Biochemist: The target is a Streptomyces protein containing a histidine kinase-like ATPase domain, and the sequence may be just one domain of it.

Target: MTNLLEAASPDARSMAQSGPGQLLIELDLSAKSIHHAKTIAMENVRLWGLDELAPDIGLSVAELLTNVMRHAAPAVEDGGLKAGHCLVQRVAGGVVVVVHDDDPGLPQERDADPDSVDGRGLILVRALAANVIVVPSPTGKDIVAVFMSPGPAAP

Starting minibinder: SLSEEEAEEIVDKYVREGLVNVKNEAEERVVAEALRLRFEERGLTEEEALEVARRIVEEVKRRRAQ

Predicted starting complex, target first:
Amino acid sequence: MTNLLEAASPDARSMAQSGPGQLLIELDLSAKSIHHAKTIAMENVRLWGLDELAPDIGLSVAELLTNVMRHAAPAVEDGGLKAGHCLVQRVAGGVVVVVHDDDPGLPQERDADPDSVDGRGLILVRALAANVIVVPSPTGKDIVAVFMSPGPAAP
Amino acid sequence: SLSEEEAEEIVDKYVREGLVNVKNEAEERVVAEALRLRFEERGLTEEEALEVARRIVEEVKRRRAQ
Repeated sequence: MTNLLEAASPDARSMAQSGPGQLLIELDLSAKSIHHAKTIAMENVRLWGLDELAPDIGLSVAELLTNVMRHAAPAVEDGGLKAGHCLVQRVAGGVVVVVHDDDPGLPQERDADPDSVDGRGLILVRALAANVIVVPSPTGKDIVAVFMSPGPAAP
Repeated sequence: SLSEEEAEEIVDKYVREGLVNVKNEAEERVVAEALRLRFEERGLTEEEALEVARRIVEEVKRRRAQ
């Protein structure tokens, strides 16, 4: 069963659909909607019993969505907010966060372009996630942050 | 269904463009799972997606060892 969570407002909308180990968030990007997405992601990760990952996942969700929002120049001409898409999914061994970016630019050499998705915006996420992967898509790219479930407790 | 030529092209693209790095053996499984998830979203079957994902991880490891 999918729970639809809708936060209706005059200027921005967000919707979250949750299922077993999966959370899909679609939102009109703004500072407020990004904060809600972070909160919802942390709550769901805790519900999955992965409390130790929740702070890093929440912060990574917020940072990734903020970087997509900053690259919203085409959407500014229409006066509307750019659409955001965030998936948080439990997989074997961990959690995967996927954020879609309409900008298809993939850095060839990781040549420090501080305005690129791989530049300054990903530095924090790379410090929080075990890994960050960039996956091309037909409409741009997906930024994928990988978080490892805690293994058996080790003193 | 996915042909071997299509699979090889995907693997080559991911490796050539440096889209994936794997830091250690513990990460390999979760990274492969992440790739599988994205390939399934693109329409590959679970078996196809997992095979392509594992080939990417293995080739990335092989090139790192050089």

Where does the binder sit?

Structural biologist: On a largely hydrophobic face of strands and their adjoining loops. Residues numbered up to 66 here are the binder's, and higher ones are the target's. Helix 2 lies across Val96, Val98, Ile133 and Val146, while helix 1 and the following loop reach Pro136 and Asn131. All structures and binding effects come from computation, not experiment. Each variant is compared with the template, the best design so far.

Biochemist: Take A34L, in helix 2, where alanine rests on Val96.

Structural biologist: It is expected to hurt. Leu34 reaches Val98, Val135 and Asp142, but the binder shifts and Leu19 leaves Pro136. The larger side chain probably cannot fit the original arrangement.

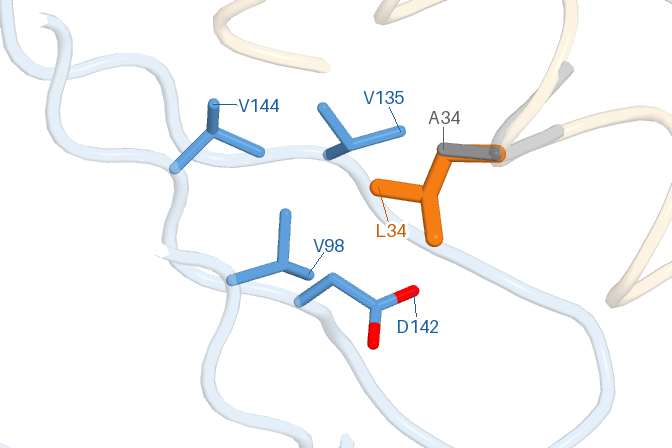
A34L near Val98, Val135 and Asp142, with the old binder overlaid on the new pose; the old side chain is gray, the new one orange and target residues blue. These views use one predicted model apiece and draw its polar contacts as dashes; only those that persist from model to model count as bonds in the text.

Biochemist: What about E17Y, V22L and E33K? Glu17 in helix 1 grazes Leu106, Val22 in the loop grazes Asn131, and Glu33 in helix 2 lies against Val91 and Ala92.

Structural biologist: That variant is far inferior by the score, and no reliable binding pose emerges. Added bulk or the charge reversal could be responsible.

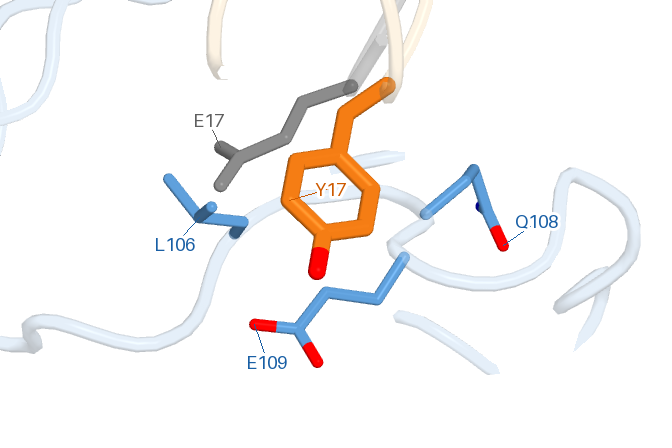
E17Y with the target's Leu106, Gln108 and Glu109.

Biochemist: Arg42, in helix 2, only brushes Pro136. How does R42E fare?

Structural biologist: The substitution is expected to hurt. Glu42 skims Ser137 and Pro138, while Tyr14 loses Pro136 and Glu27 its packing on Asn131. A negative charge may be unwelcome near Asp142.

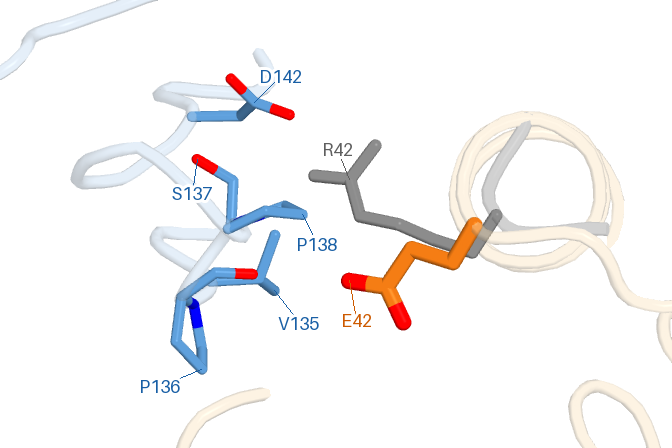
R42E beside Pro136, Ser137, Pro138 and Asp142.

Biochemist: And L19I, V31S and R42K? Leu19 sits on Pro136, Val31 in helix 2 covers Asn131 and Ile133, and Arg42 brushes Pro136.

Structural biologist: Together they are expected to hurt badly, leaving the placement uncertain. Serine would give up hydrophobic cover over Ile133, though its effect isn't isolated.

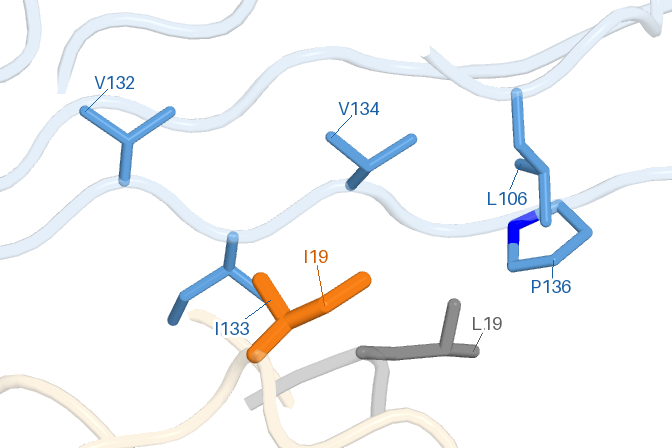
L19I with Leu106, Ile133, Val134 and Pro136.

Biochemist: Consider Y14F, V22M, K23E and R42Q. Tyr14 contacts Val135 and Pro136, and Lys23 hydrogen-bonds to the Ala130 backbone. Val22 and Arg42 only skim Asn131 and Pro136, respectively.

Structural biologist: By the score, it's about level. Phe14 lies on Ile133 and Val135, and Met22 stays marginal. Gln42 hydrogen-bonds to the Pro136 backbone and packs against Ser137 and Pro138, but Glu23 has no lasting contact. Gains and losses may cancel, and the starting design remains the template.

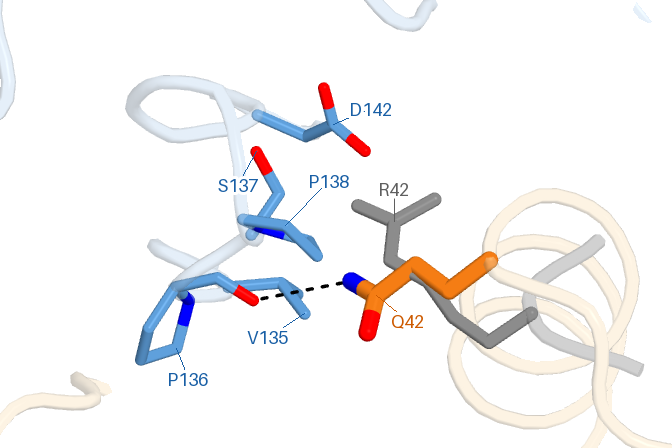
R42Q beside Pro136, Ser137 and Pro138.

Biochemist: What of E17K, A26G and V31F? Glu17 is just within reach of Leu106, as Ala26 is of Met148, and Val31 covers Asn131 and Ile133.

Structural biologist: The variant is much inferior by the score and cannot be placed with confidence. Phenylalanine may crowd the strand, and glycine may loosen helix 2.

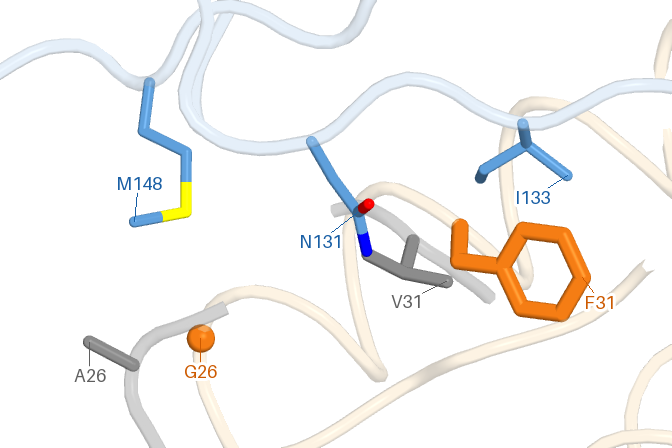
V31F and A26G with Asn131, Ile133 and Met148.

Biochemist: How do V30F, L37R and R42Y do? Val30 nestles against Gly93, Val146 and Met148, Leu37 against Gln89 and Val96, and Arg42 grazes Pro136.

Structural biologist: They are expected to hurt greatly, and no dependable pose results. An aromatic ring may be too large for the space around Val30, but that is only one candidate.

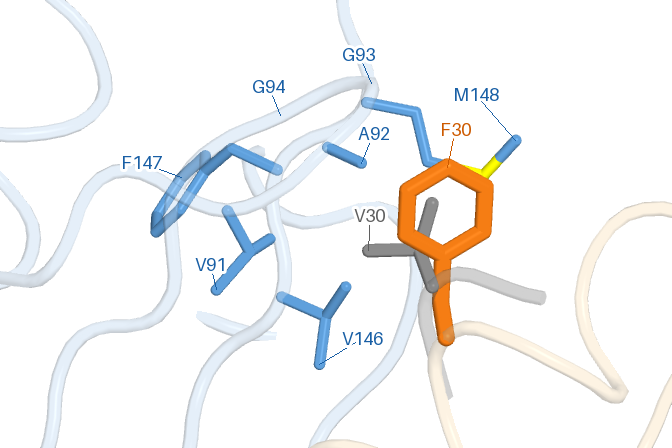
V30F with Gly93, Val146 and Met148.

Biochemist: Glu27, in helix 2, packs against Asn131 and hydrogen-bonds to it. What does E27Q do?

Structural biologist: It is expected to help, and this variant becomes the template. Gln27 keeps those interactions, touches Met148 and adds a hydrogen bond to the Ala130 backbone. An amide can donate to a backbone carbonyl where a carboxylate cannot, which likely outweighs the packing lost at Tyr14 and Val30.

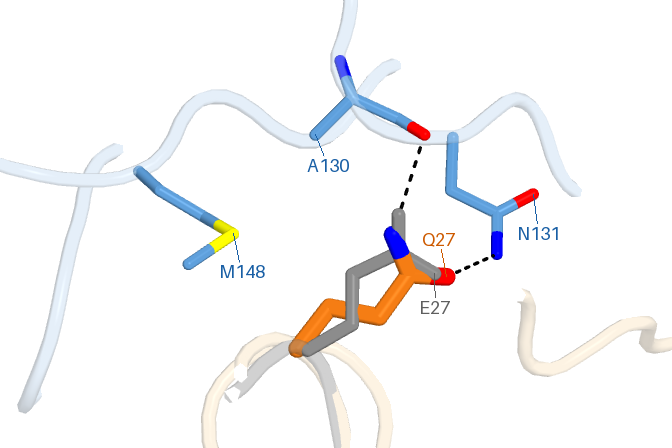
E27Q with Ala130, Asn131 and Met148.

Biochemist: Then K13F, L37R and R42Q? Lys13 in helix 1 and Arg42 both skim Pro136 in this template, and Leu37 rests on Gln89 and Val96.

Structural biologist: The combination is superior by the score, so all three are carried forward. Phe13 packs against Leu106 and Pro136, Arg37 lies on Val91, and Gln42 again bonds to the Pro136 backbone. Leu19 also gains a backbone-to-backbone hydrogen bond with Val134. Better hydrophobic cover and satisfied backbone groups plausibly contribute, but the credit can't be divided. Arg37 is evidently tolerated, pointing suspicion at its partners in the earlier variant.

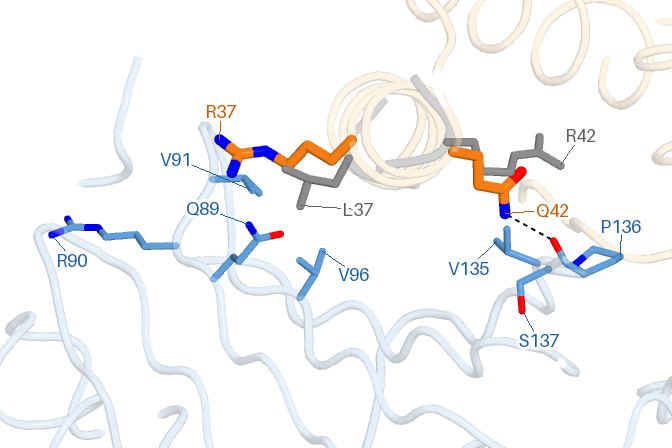
L37R and R42Q with Val91, Val96 and Pro136.

Biochemist: What about A7L, Y14M, V31I and E46L? Tyr14 touches Pro136 and Val31 covers Asn131 and Ile133. Ala7 in helix 1 and Glu46 in helix 3 make no lasting target contact.

Structural biologist: These are expected to help, and all join the template. Met14 spans Val135 and Pro136, Ile31 keeps Asn131, and both leucines stay off the target. Elsewhere Val20 gains Ile133, Phe39 gains Val135 and Gln42 gains Ser137. Flexible methionine may let its neighbours settle closer, though no substitution is isolated.

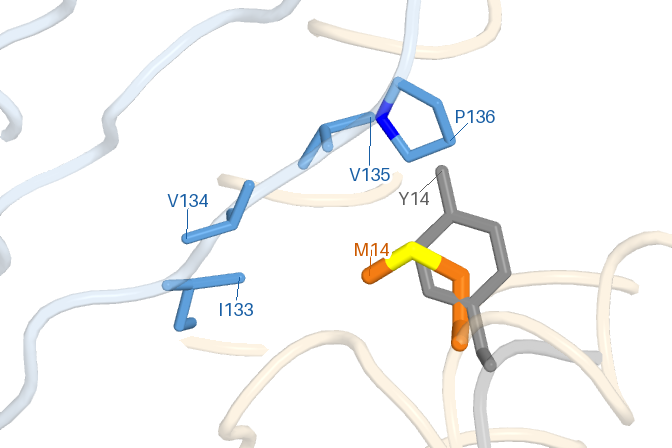
Y14M with Ile133, Val135 and Pro136.

Biochemist: Take E17V, G18I, N21Q and R37L. Glu17 grazes Leu106, Gly18 has no steady partner, Asn21 makes a backbone hydrogen bond with Asn131, and Arg37 lies on Val91.

Structural biologist: By the score this is far inferior, with no trustworthy pose. Leucine served at 37 before, so I suspect the changes around the loop, whose shape may depend on glycine.

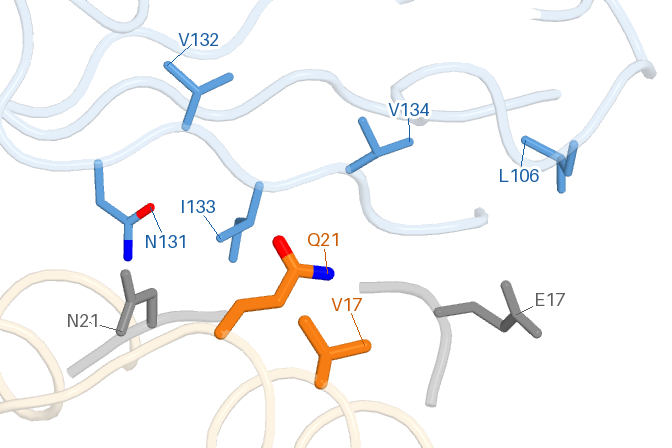
N21Q and E17V with Leu106, Asn131 and Val134.

Biochemist: And E17S alone, replacing that glancing contact with Leu106?

Structural biologist: It is expected to hurt. Ser17 touches Pro107 and Val134, and Ile10, Phe13 and Arg16 gain contacts, although Met14 loses Val135. The contacts don't readily explain the decline.

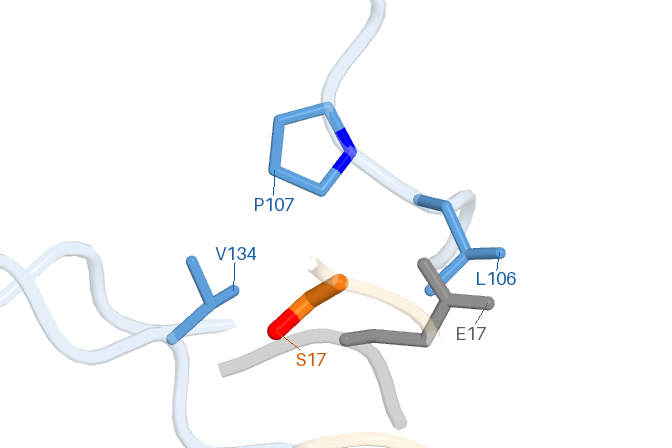
E17S with Leu106, Pro107 and Val134, the old binder overlaid on the new pose.

Biochemist: What comes of G18W, I31Y, L35M and Q42T? Gly18 is free of the target, Ile31 touches Asn131, and Leu35 touches Ile133. Gln42 bonds to the Pro136 backbone and lies along Ser137 and Pro138.

Structural biologist: The set is expected to hurt severely, and the pose is unresolved. Tyrosine may crowd the strand, threonine may fall short of Pro136, or the loop may miss its glycine.

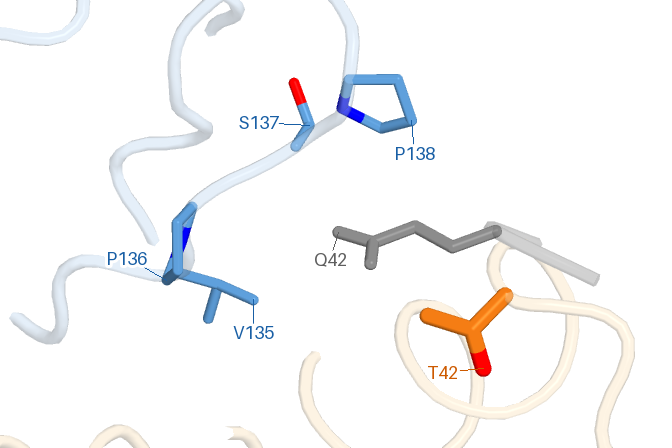
Q42T near Pro136, Ser137 and Pro138, the variant overlaid on the template's pose.

Biochemist: How about V30T, R37K and Q42F? Val30 meets Gly93, Val146 and Met148, Arg37 meets Val91, and Gln42 holds the Pro136 backbone.

Structural biologist: That variant is markedly inferior by the score, without a credible placement. Threonine brings a hydroxyl to a hydrophobic patch, and phenylalanine's side chain cannot hydrogen-bond as glutamine's does. Either might matter.

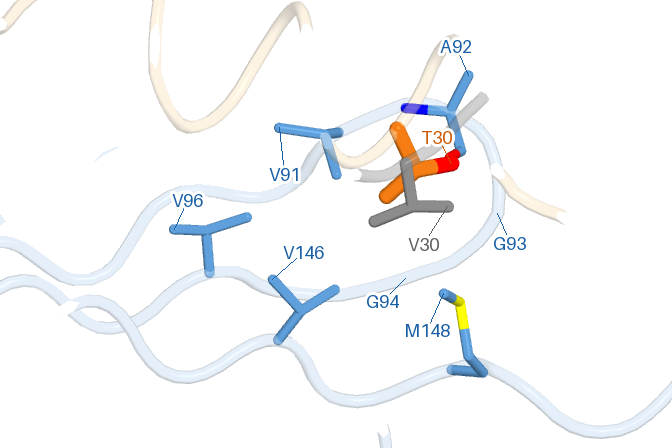
V30T with Gly93, Val146 and Met148.

Biochemist: And G18M, E33L, L35H and Q42W? Gly18 has no regular contact, Glu33 leans on Val91, Leu35 on Ile133, and Gln42 on the stretch from Pro136 to Pro138.

Structural biologist: They are expected to hurt a great deal, and no pose is convincing. Polar histidine may suit Ile133 poorly, but Gly18 is also replaced again, so the cause stays open.

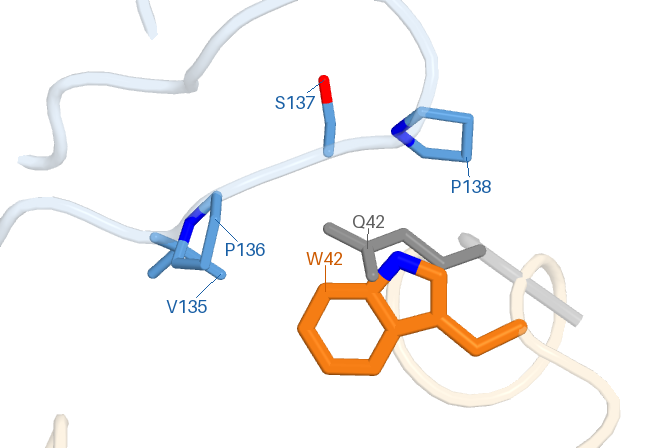
Q42W near Pro136, Ser137 and Pro138, the variant overlaid on the template's pose.

Biochemist: Phe39, in helix 2, packs against Val135. What happens with F39I?

Structural biologist: This single substitution is far inferior by the score, and the binder no longer docks reliably. Hydrophobicity alone appears insufficient. The ring may supply reach or support the binder's own core, and beta-branched isoleucine is less suited to a helix.

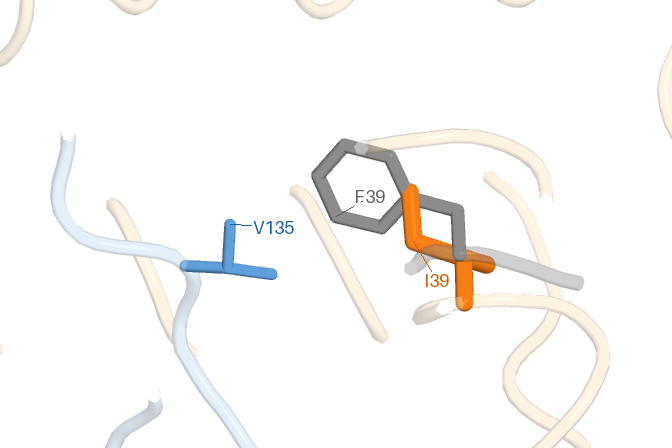
F39I with the target's Val135.

Biochemist: Consider G18T, L19N, R38K and Q42W. Gly18 is unpartnered, Leu19 rests on Val134, and Gln42 bonds to Pro136. Arg38 in helix 2 lies across Val98, Val135 and Val144 and forms a salt bridge with Asp142.

Structural biologist: The variant is expected to hurt heavily. Thr18 makes a backbone hydrogen bond with Val134, Asn19 bonds to Asn131 and Val132, and Trp42 retains the bond to Pro136. Lys38 keeps the salt bridge and Val144 but loses Val98 and Val135. Phe39 also leaves Val135, and Glu41 comes close to the like-charged Asp142. The new hydrogen bonds seemingly cannot offset the lost packing and added repulsion.

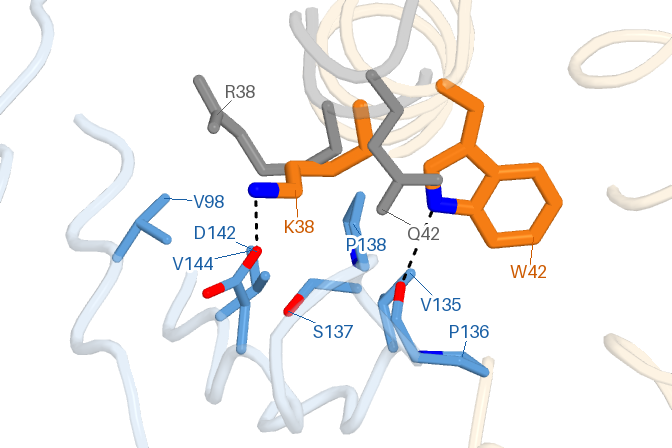
R38K and Q42W with Val98, Val135, Pro136 and Asp142.

Biochemist: Phe13 sits against Leu106 in the template. How does F13Y compare?

Structural biologist: It is inferior by the score. Tyr13 packs against Pro136 instead, perhaps because the added hydroxyl fits poorly beside Leu106.

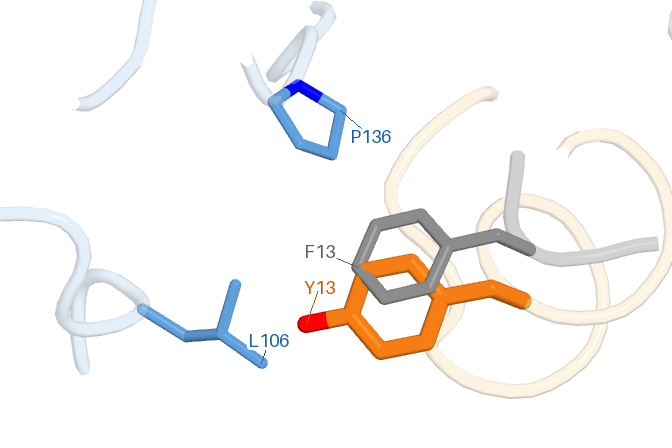
F13Y with Leu106 and Pro136.

Biochemist: What of L19N, Q27G and R38L? Leu19 rests on Val134, and Gln27 now only grazes Ala130 and Met148. Arg38 covers Val98, Val135 and Val144 while pairing with Asp142.

Structural biologist: They are expected to hurt sharply, with no reliable pose. Leucine cannot form the salt bridge, asparagine removes a hydrophobic side chain, and glycine may weaken helix 2. All could contribute.

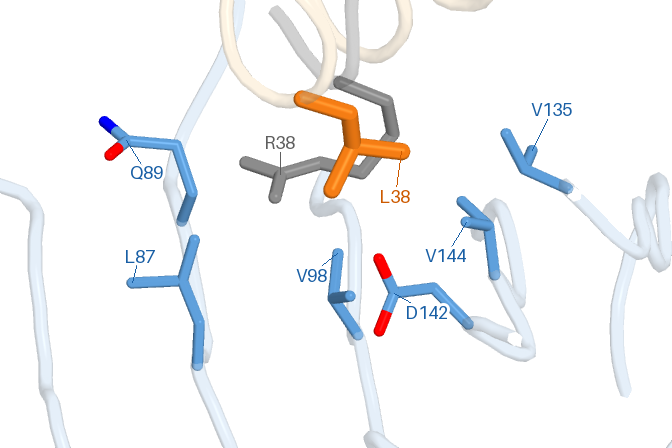
R38L with Val98, Val135, Asp142 and Val144.

Biochemist: Which design is best overall?

Structural biologist: The template carrying A7L, K13F, Y14M, E27Q, V31I, L37R, R42Q and E46L. It is far superior to the start by the score, and its interface is predicted with confidence.

Final design: SLSEEELEEIVDFMVREGLVNVKNEAQERVIAEALRRRFEEQGLTLEEALEVARRIVEEVKRRRAQ

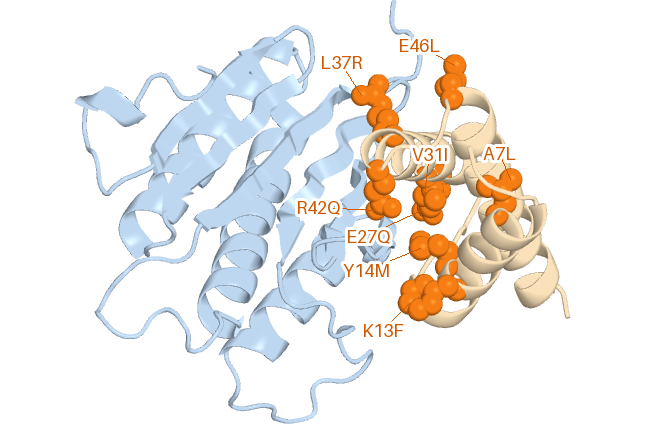
The whole final complex, with the target pale blue, the binder pale orange and side chains that differ from the start as orange spheres.

Biochemist: So what does this target want from a binder?

Structural biologist: The predictions favor closely fitted hydrophobic side chains over the strands: Val30 on Val146 and Met148, Val20 and Leu35 on Ile133, and Met14 and Phe39 on Val135. Phe13 covers Leu106, Leu19 covers Val134, and position 31 takes valine or isoleucine.

Polar residues complete the fit. Arg38 combines packing with a salt bridge to Asp142, Gln42 bonds to the Pro136 backbone, and Asn21 makes a backbone bond with Asn131. Glu33 and Arg37 flank Val91. Glutamine is preferred to glutamate at 27, although its hydrogen bonds don't persist in the final model.

Single substitutions argue against leucine at 34, glutamate at 42, serine at 17, tyrosine at 13 and especially isoleucine at 39. Replacing Gly18, Leu19, Val30 or Arg38, or putting serine or an aromatic at 31, also looks risky, though that evidence comes only from combined substitutions.